The target is large ribosomal subunit protein uL22c from Nitzschia.

Target sequence: MMTQQYYKAIIKYVKMSPLKIRRVINQIRGCSYENALMIIRFLPYRATKPIWKLINSAVANAVYQKKLDKKKLFITQIFVNEGPKLKKLRFRAKGKTNKVLKPTSHITIALKEQI

Starting binder sequence: GDEDEDEDEDEEEEEEEIRALIKKIVAEVIAEEGKDSGKKNASITASQFNILRPIARVYLDMIKAGEVSEEEMRQTLRDAVKEFLKENAEEADQ

Predicted starting complex, target first:
């Protein structure tokens, strides 16, 4: 039985820590793409925006490239890895300066048809 | 270890509280909408209920962090339930 048509996509260099992204994707892992969009519609996190874009782009590409049924797609995998950190100086009182590392993240999503 | 096990037990209690909270809010909104329609009580699908669970969990965590109020959570959940009931009514008209 042919069961997996599988589409994988990644967005790199998202300017957020993996922790902030992980708290959103943990809520949508294993959901249909439609349910996932509904969940993040009501979540108040800034991380919802890049994840919303990733899901919609991945679904469109899955339909276009793999001819998958949009209505049957679900998120089989979604995870975040740490990307490179950016050094930034933060001004502090009394002339002291601290170096602050600004995190980035890479988000990976895998879509599959539910049969 | 043991600290991880204690955290798992606390999470189970929170899931029970979340489920009870959602059931209460769903019942409240359905009762309000039933008065307006005068029809038999509408219902929320299992899929729609599963959408509400993670939303409630996130808001409870934010309440513990002092980022949102309990009233904001309850209003968000009520709004989501109303959206779902509206969607269900439109499908029934098909």
């Amino acid at each position: 039985m042919m069961t997996q048509q599988y589409y994988k996509a990644i967005i790199k260099y998202v300017k957020m820590s993996p922790l902030k992204i992980r708290r959103v994707i943990n809520q949508i892992r294993g959901c249909s793409y439609e349910n996932a969009l509904m969940i993040i519609r009501f979540l108040p996190y800034r991380a919802t925006k890049p994840i919303w874009k990733l899901i919609n782009s991945a679904v469109a590409n899955a339909v276009y490239q793999k001819k998958l049924d949009k209505k049957k797609l679900f998120i089989t995998q979604i995870f975040v890895n740490e990307g490179p950190k950016l050094k930034k100086l933060r001004f502090r009182a009394k002339g002291k300066t601290n170096k602050v590392l600004k995190p980035t993240s890479h988000i990976t999503i895998a879509l599959k048809e539910q049969i | 270890g043991d600290e991880d096990e204690d955290e798992d037990e606390d999470e189970e209690e929170e899931e029970e509280e979340i489920r009870a909270l959602i059931k209460k809010i769903v019942a409240e909104v359905i009762a309000e909408e039933g008065k307006d329609s005068g029809k038999k009580n509408a219902s929320i699908t299992a899929s729609q209920f599963n959408i509400l669970r993670p939303i409630a969990r996130v808001y409870l965590d934010m309440i513990k962090a002092g980022e949102v109020s309990e009233e904001e959570m309850r209003q968000t959940l009520r709004d989501a339930v109303k959206e779902f009931l509206k969607e269900n009514a439109e499908e029934a008209d098909q």

Every structure and outcome described here comes from computer prediction, and none has been measured.

## Step 1: Ile55, Met62 and Ala80

In the starting binder, the first reference, Ile55 rests against target Ile39 and Phe42, Met62 against Pro44 and Tyr45, and Ala80 against Phe42. What happens with p.Ile55Leu, p.Met62Trp and p.Ala80Leu?

Result: The combination is predicted to impair binding severely, and no reliable complex emerges. Two side chains grow and one changes its branching, which may crowd the interface.

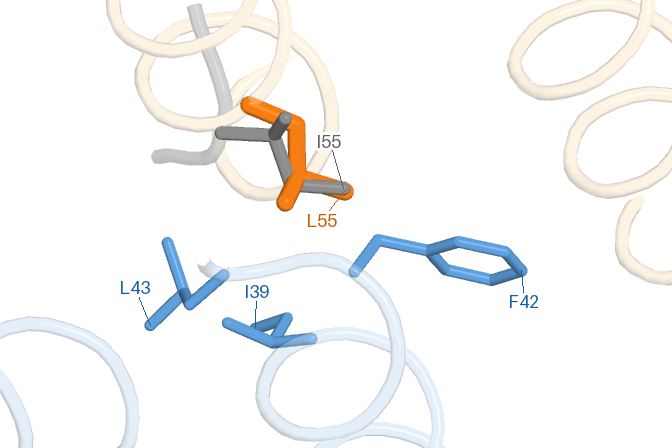
The p.Ile55Leu site by target Ile39, Phe42 and Leu43, with the old side chain gray, the new one orange and target residues blue. Here and below, any dashes link polar atoms that lie close in one sampled model; the text follows the consensus of the predictions, so the two can differ.

## Step 2: Ile55 and Phe84

Binder Ile55 touches target Ile39 and Phe42, while Phe84 lies against target Met38. How does p.Ile55Leu fare alongside p.Phe84Met?

Result: This variant ranks lower, and its placement is uncertain. Both setbacks so far include Leu55, hinting that isoleucine's shape matters, though neither isolates it.

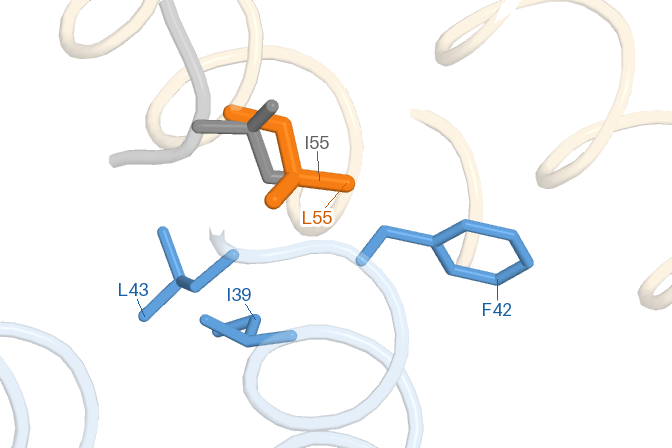
The p.Ile55Leu substitution near target Ile39, Phe42 and Leu43.

## Step 3: Leu21 and Thr76

Binder Leu21, in helix 1, has no lasting target contact; Thr76, in helix 3, touches target Phe42. What follows when p.Leu21Val and p.Thr76Ser each remove one carbon?

Result: The pair is predicted to diminish binding, with no dependable arrangement to inspect. Valine favors helices less than leucine and might unsettle the binder, but the cause remains open.

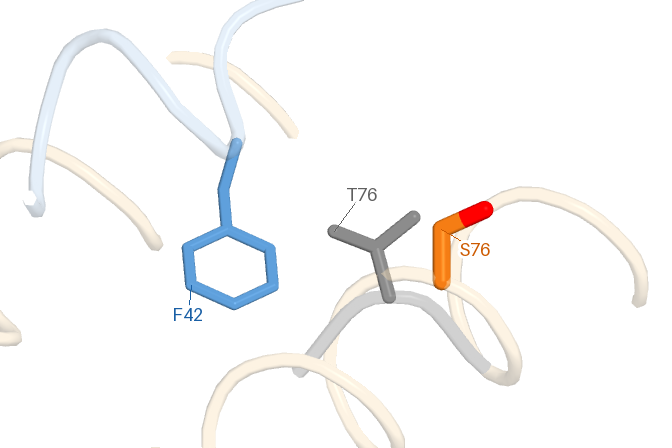
The p.Thr76Ser site by target Phe42, with the variant overlaid on the earlier design's pose.

## Step 4: Arg57 and Met62

On binder helix 2, Arg57 hydrogen-bonds to target Gln27, and Met62 meets target Pro44 and Tyr45. What comes of p.Arg57Phe with p.Met62Arg?

Result: The design ranks far lower and cannot be placed with confidence. Phenylalanine cannot supply that hydrogen bond, and Arg62 would bring positive charge toward an already basic target; either could contribute.

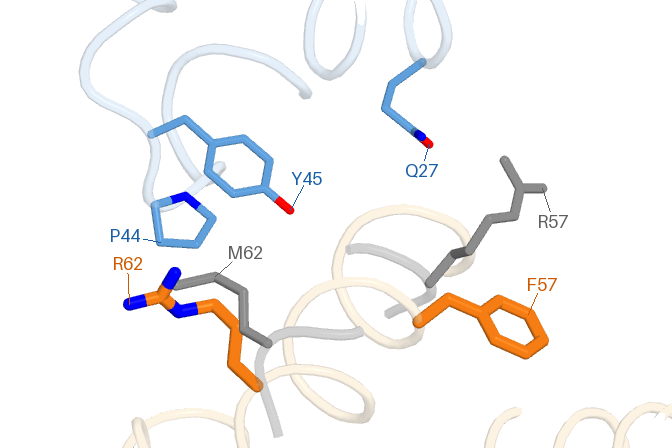
The p.Met62Arg and p.Arg57Phe substitutions with target Gln27, Pro44 and Tyr45.

## Step 5: Arg57 and Ala80

Binder Arg57 reaches target Gln27, and Ala80 sits against target Phe42. How do p.Arg57His and p.Ala80Thr affect the prediction?

Result: They are predicted to impair binding greatly, leaving the complex unresolved. Histidine may be too short for Gln27, or branched threonine too bulky beside Phe42.

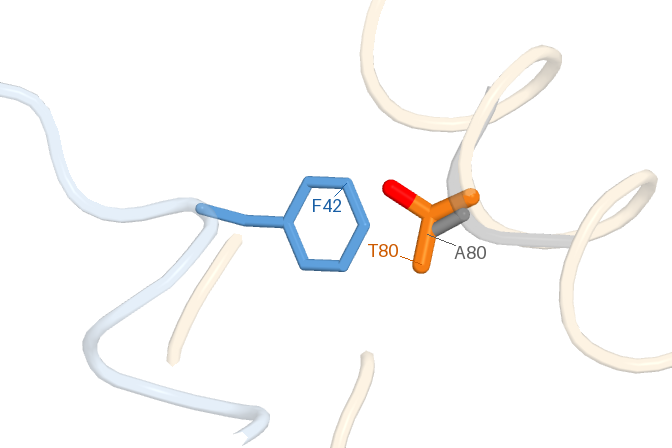
The p.Ala80Thr site by target Phe42, with the variant overlaid on the earlier design's pose.

## Step 6: Val58 and Met62

Binder Val58 contacts target Gln27, Leu43 and Tyr45, beside Met62 on target Pro44 and Tyr45. What do the polar substitutions p.Val58Arg and p.Met62Ser do here?

Result: The variant ranks much lower, without a trustworthy binding geometry. This largely nonpolar patch probably needs hydrophobic partners.

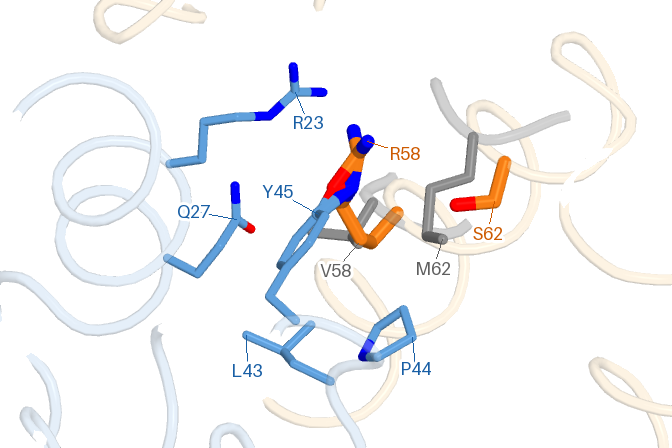
The p.Val58Arg and p.Met62Ser sites with target Arg23, Gln27, Leu43, Pro44 and Tyr45.

## Step 7: Tyr59, Thr76 and Phe84

Binder Tyr59 touches target Pro44, Thr76 touches target Phe42, and Phe84 touches target Met38. What is the effect of p.Tyr59Trp, p.Thr76Ser and p.Phe84Leu?

Result: Together they are predicted to improve binding, and this design becomes the reference. Trp59 and Ser76 both hydrogen-bond to the backbone of target Phe42, while Trp59 keeps the Pro44 contact and Leu84 the Met38 contact. Binder Asp79 now meets Phe42 and Glu83 meets Met38, although Ile51 loses target Ile39.

The indole NH and serine hydroxyl plausibly satisfy an exposed backbone group. Ser76 also appeared in step 3, so either its benefit depends on its companions or Val21 was the trouble there.

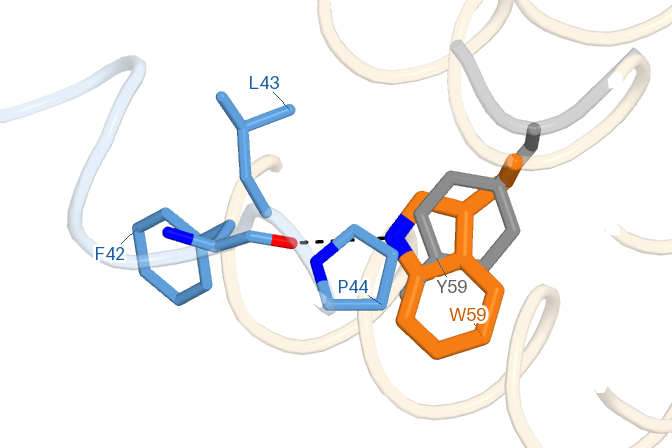
The p.Tyr59Trp substitution beside target Phe42, Leu43 and Pro44.

## Step 8: Ser76 and Asp79

Binder Ser76 bonds to the backbone of target Phe42, and Asp79 leans on the same residue. What happens when p.Ser76Gly and p.Asp79Ser shorten both?

Result: The changes are predicted to diminish binding sharply, and no convincing complex forms. Glycine removes the hydroxyl and tends to loosen helices, while Ser79 may cover less of Phe42.

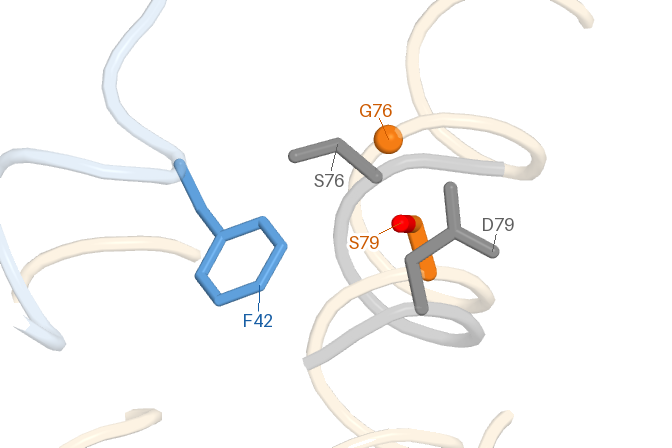
The p.Asp79Ser and p.Ser76Gly sites around target Phe42.

## Step 9: Asp79, Glu83 and Glu87

Along binder helix 3, Asp79 touches target Phe42, Glu83 contacts target Met38 and forms a salt bridge with Arg41, and Glu87 grazes Met38. How do p.Asp79Glu, p.Glu83Gly and p.Glu87His fare?

Result: The trio ranks far lower, with its position on the target uncertain. Gly83 is a plausible cause, since it gives up side-chain packing and helix stability along with the charge, but it is not tested alone.

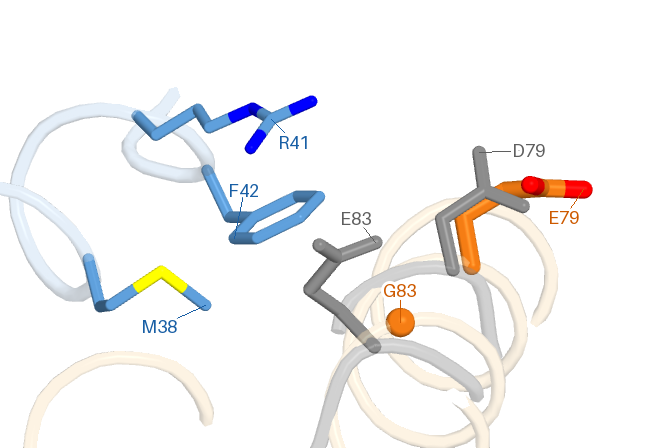
The p.Glu83Gly and p.Asp79Glu sites facing target Met38, Arg41 and Phe42.

## Step 10: Ala65 and Val68

Neither binder Ala65, late in helix 2, nor Val68, in the following loop, touches the target consistently. What do p.Ala65Asp and p.Val68Ala bring?

Result: The pair is predicted to boost binding substantially and becomes the reference. Asp65 forms a salt bridge with target Arg23, while Ala68 stays out of contact. Binder Val58 and Met62 also gain Arg23, and Val58 gains target Val24. In exchange, Val58 leaves target Pro44 and Tyr45, and Ile55 leaves Leu43.

The new charge pair may draw helix 2 toward Arg23, though Ala68 could help indirectly through the loop.

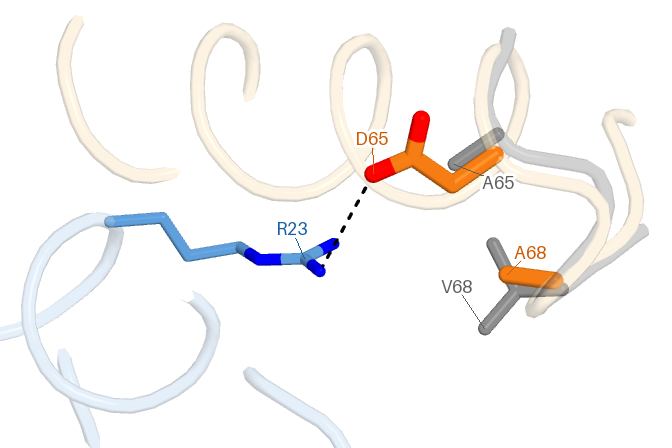
The p.Ala65Asp and p.Val68Ala sites with target Arg23, the old binder overlaid on the new pose.

## Step 11: Ile51, Ile55 and Asp65

Binder Ile51 contacts target Asn35 and Met38, Ile55 covers target Ile39 and Phe42, and Asp65 pairs with target Arg23. What results from p.Ile51Met, p.Ile55Asp and p.Asp65Glu?

Result: This design ranks much lower and has no reliable docking arrangement. Asp55 is the likeliest problem, because burying a charge against hydrophobic residues is costly. The other two substitutions better preserve the original chemistry.

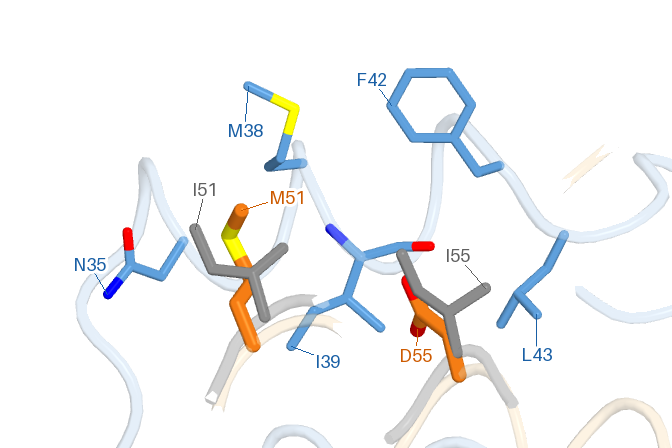
The p.Ile55Asp and p.Ile51Met sites near target Asn35, Met38, Ile39, Phe42 and Leu43, with the variant overlaid on the earlier design's pose.

## Step 12: Pro54 and Lys64

Within binder helix 2, Pro54 sits against target Gln27 and Ile39, and Lys64 has no regular target partner. What changes with p.Pro54Ala and p.Lys64Arg?

Result: The variant ranks higher and takes over as the reference. Ala54 keeps both contacts, Arg64 makes no lasting ones, and binder Glu83 picks up contact with target Met38 again. The contacts explain little; replacing proline restores a backbone NH and may steady the helix.

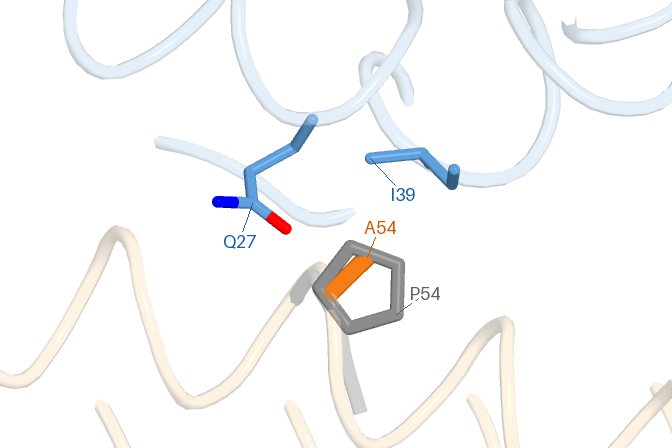
The p.Pro54Ala substitution next to target Gln27 and Ile39.

## Step 13: Ile51, Ile55 and Ala80

Binder Ile51 meets target Met38, Ile55 meets target Ile39 and Phe42, and Ala80 also meets Phe42. How does the design respond to p.Ile51Pro, p.Ile55Ala and p.Ala80Glu?

Result: These are predicted to impair binding heavily, and the modelled placement is unreliable. Each carries a plausible cost: proline can distort helix 2, alanine leaves hydrophobic surface uncovered, and glutamate puts bulk and charge beside Phe42.

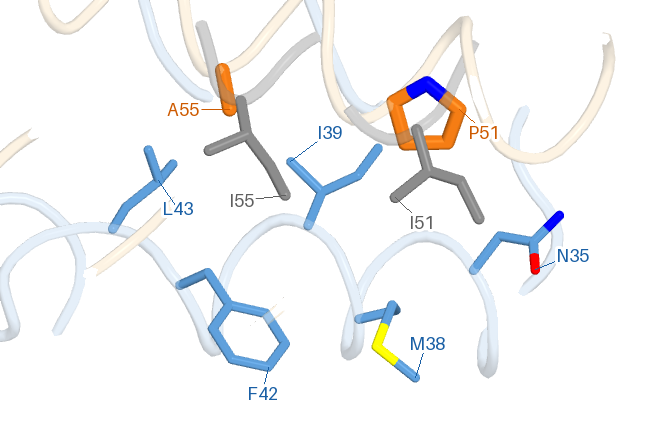
The p.Ile51Pro and p.Ile55Ala sites near target Asn35, Met38, Ile39, Phe42 and Leu43, with the variant overlaid on the earlier design's pose.

## Step 14: Ile51 and Ala54

Binder Ile51 lies on target Met38, and Ala54 on target Gln27 and Ile39. What do p.Ile51Leu and p.Ala54Arg do?

Result: Predicted binding is essentially unchanged, so the reference stays. Leu51 trades Met38 for target Asn35 and Ile39. Arg54 keeps alanine's contacts and adds a hydrogen bond to the Gln27 backbone, while binder Asp61 loses target Arg23. The gains and losses may cancel.

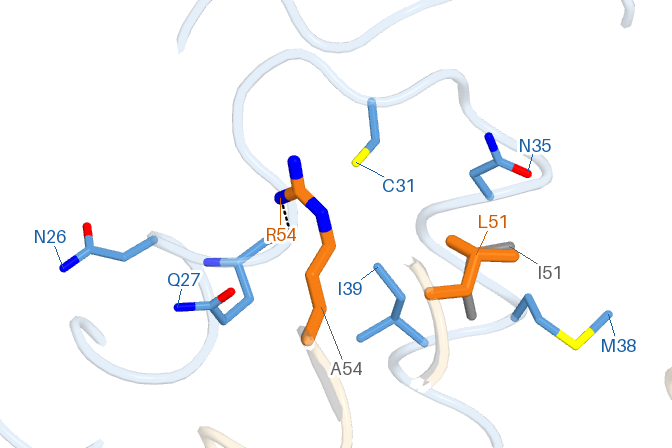
The p.Ala54Arg and p.Ile51Leu sites with target Asn26, Gln27, Cys31, Asn35, Met38 and Ile39.

## Step 15: Ser37 and Asn50

Binder Ser37, in helix 1, and Asn50, in helix 2, lack persistent target contacts. Do p.Ser37Gly and p.Asn50Lys shift the prediction?

Result: The variant ranks about level with the reference and is not kept. Neither new residue engages the target, which probably explains the tolerance.

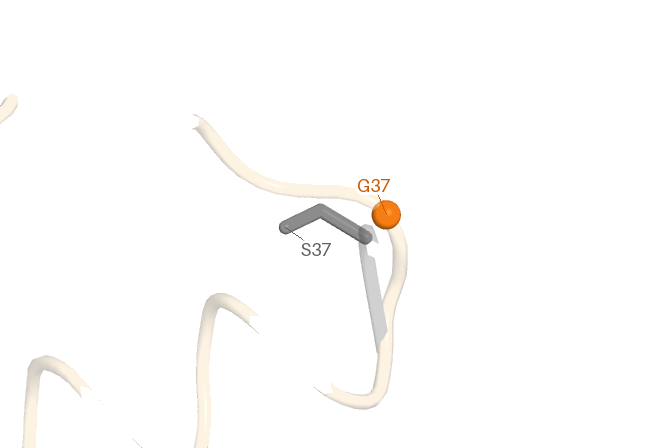
The p.Ser37Gly site, with no target residue near enough to draw.

## Step 16: Glu15 and Asp61

Binder Glu15, in helix 1, makes no stable target contact, while Asp61 rests against target Arg23. What about p.Glu15Gln with p.Asp61Glu?

Result: The pair is predicted to leave binding much as it is, and the reference holds. Gln15 stays clear of the target and Glu61 still touches Arg23, suggesting that either acid fits there.

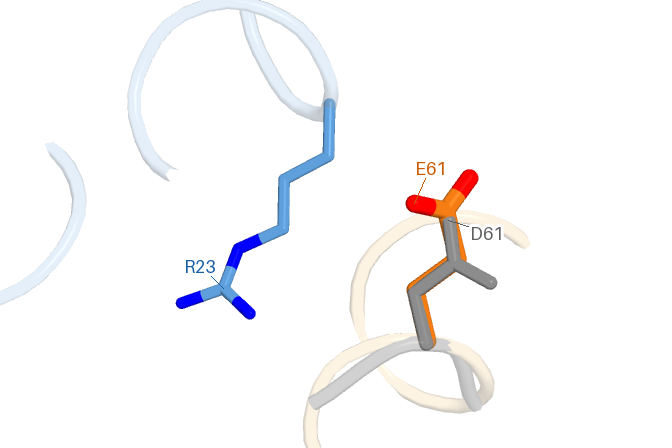
The p.Asp61Glu substitution beside target Arg23.

## Step 17: Glu83 and Glu87

Binder Glu83 contacts target Met38, Arg41 and Phe42, with a salt bridge to Arg41; Glu87 only brushes Met38. What is the outcome of p.Glu83Thr and p.Glu87Arg?

Result: The ranking hardly moves, and the reference is retained. Thr83 keeps Met38 and Phe42 but loses the salt bridge. Arg87 lies against Met38, close to the like charge of Arg41. The bridge therefore seems dispensable here, perhaps offset by added packing; step 9's setback may owe more to glycine than to lost charge.

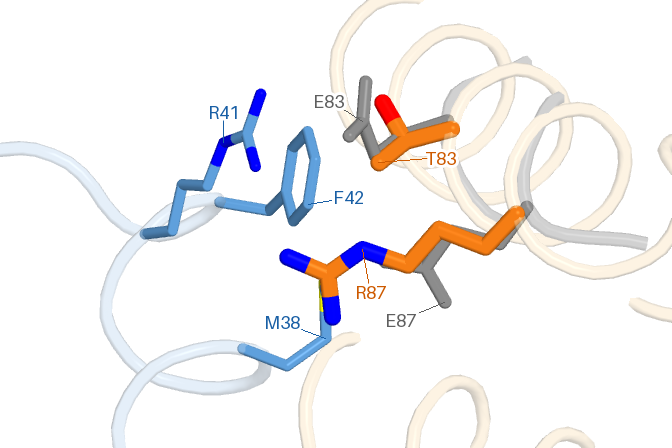
The p.Glu83Thr and p.Glu87Arg sites facing target Met38, Arg41 and Phe42.

## What the target favors

The best design comes from step 12. It carries p.Pro54Ala, p.Tyr59Trp, p.Lys64Arg, p.Ala65Asp, p.Val68Ala, p.Thr76Ser and p.Phe84Leu, ranks far above the start, and has a confidently predicted interface.

Final binder sequence: GDEDEDEDEDEEEEEEEIRALIKKIVAEVIAEEGKDSGKKNASITASQFNILRAIARVWLDMIRDGEASEEEMRQSLRDAVKELLKENAEEADQ

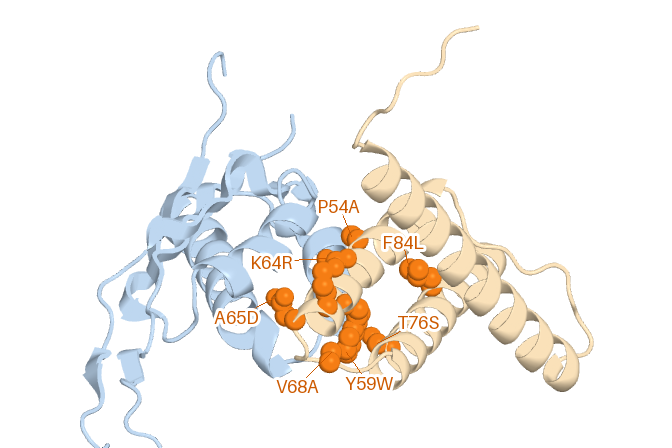
The final complex, with the target pale blue, the binder pale orange and side chains that differ from the start as orange spheres.

The predictions favor hydrophobic cover from binder helices 2 and 3. Ile55 and a small Ala80 flank target Phe42, Ile51 and Leu84 meet target Met38, and Val58 and Met62 span target Arg23, Val24, Leu43, Pro44 and Ala47. Near target Gln27, they favor keeping binder Arg57 and a helix-friendly residue at 54, either alanine or arginine.

Polar groups are favored where they have partners. Binder Trp59 and Ser76 donate hydrogen bonds to the Phe42 backbone. Acidic Asp65 pairs with target Arg23, as does binder Glu67, which also reaches target Lys20 and the tested design's nearby Arg46 through a backbone hydrogen bond. Binder position 61 accepts either acid, and position 83 seems to need packing more than charge.

The predictions disfavor charge at binder positions 55, 58, 62 and 80, extra bulk at 80, reshaping Ile55, and glycine or proline at helical contact positions. Because substitutions are always tested in groups, these preferences remain inferences.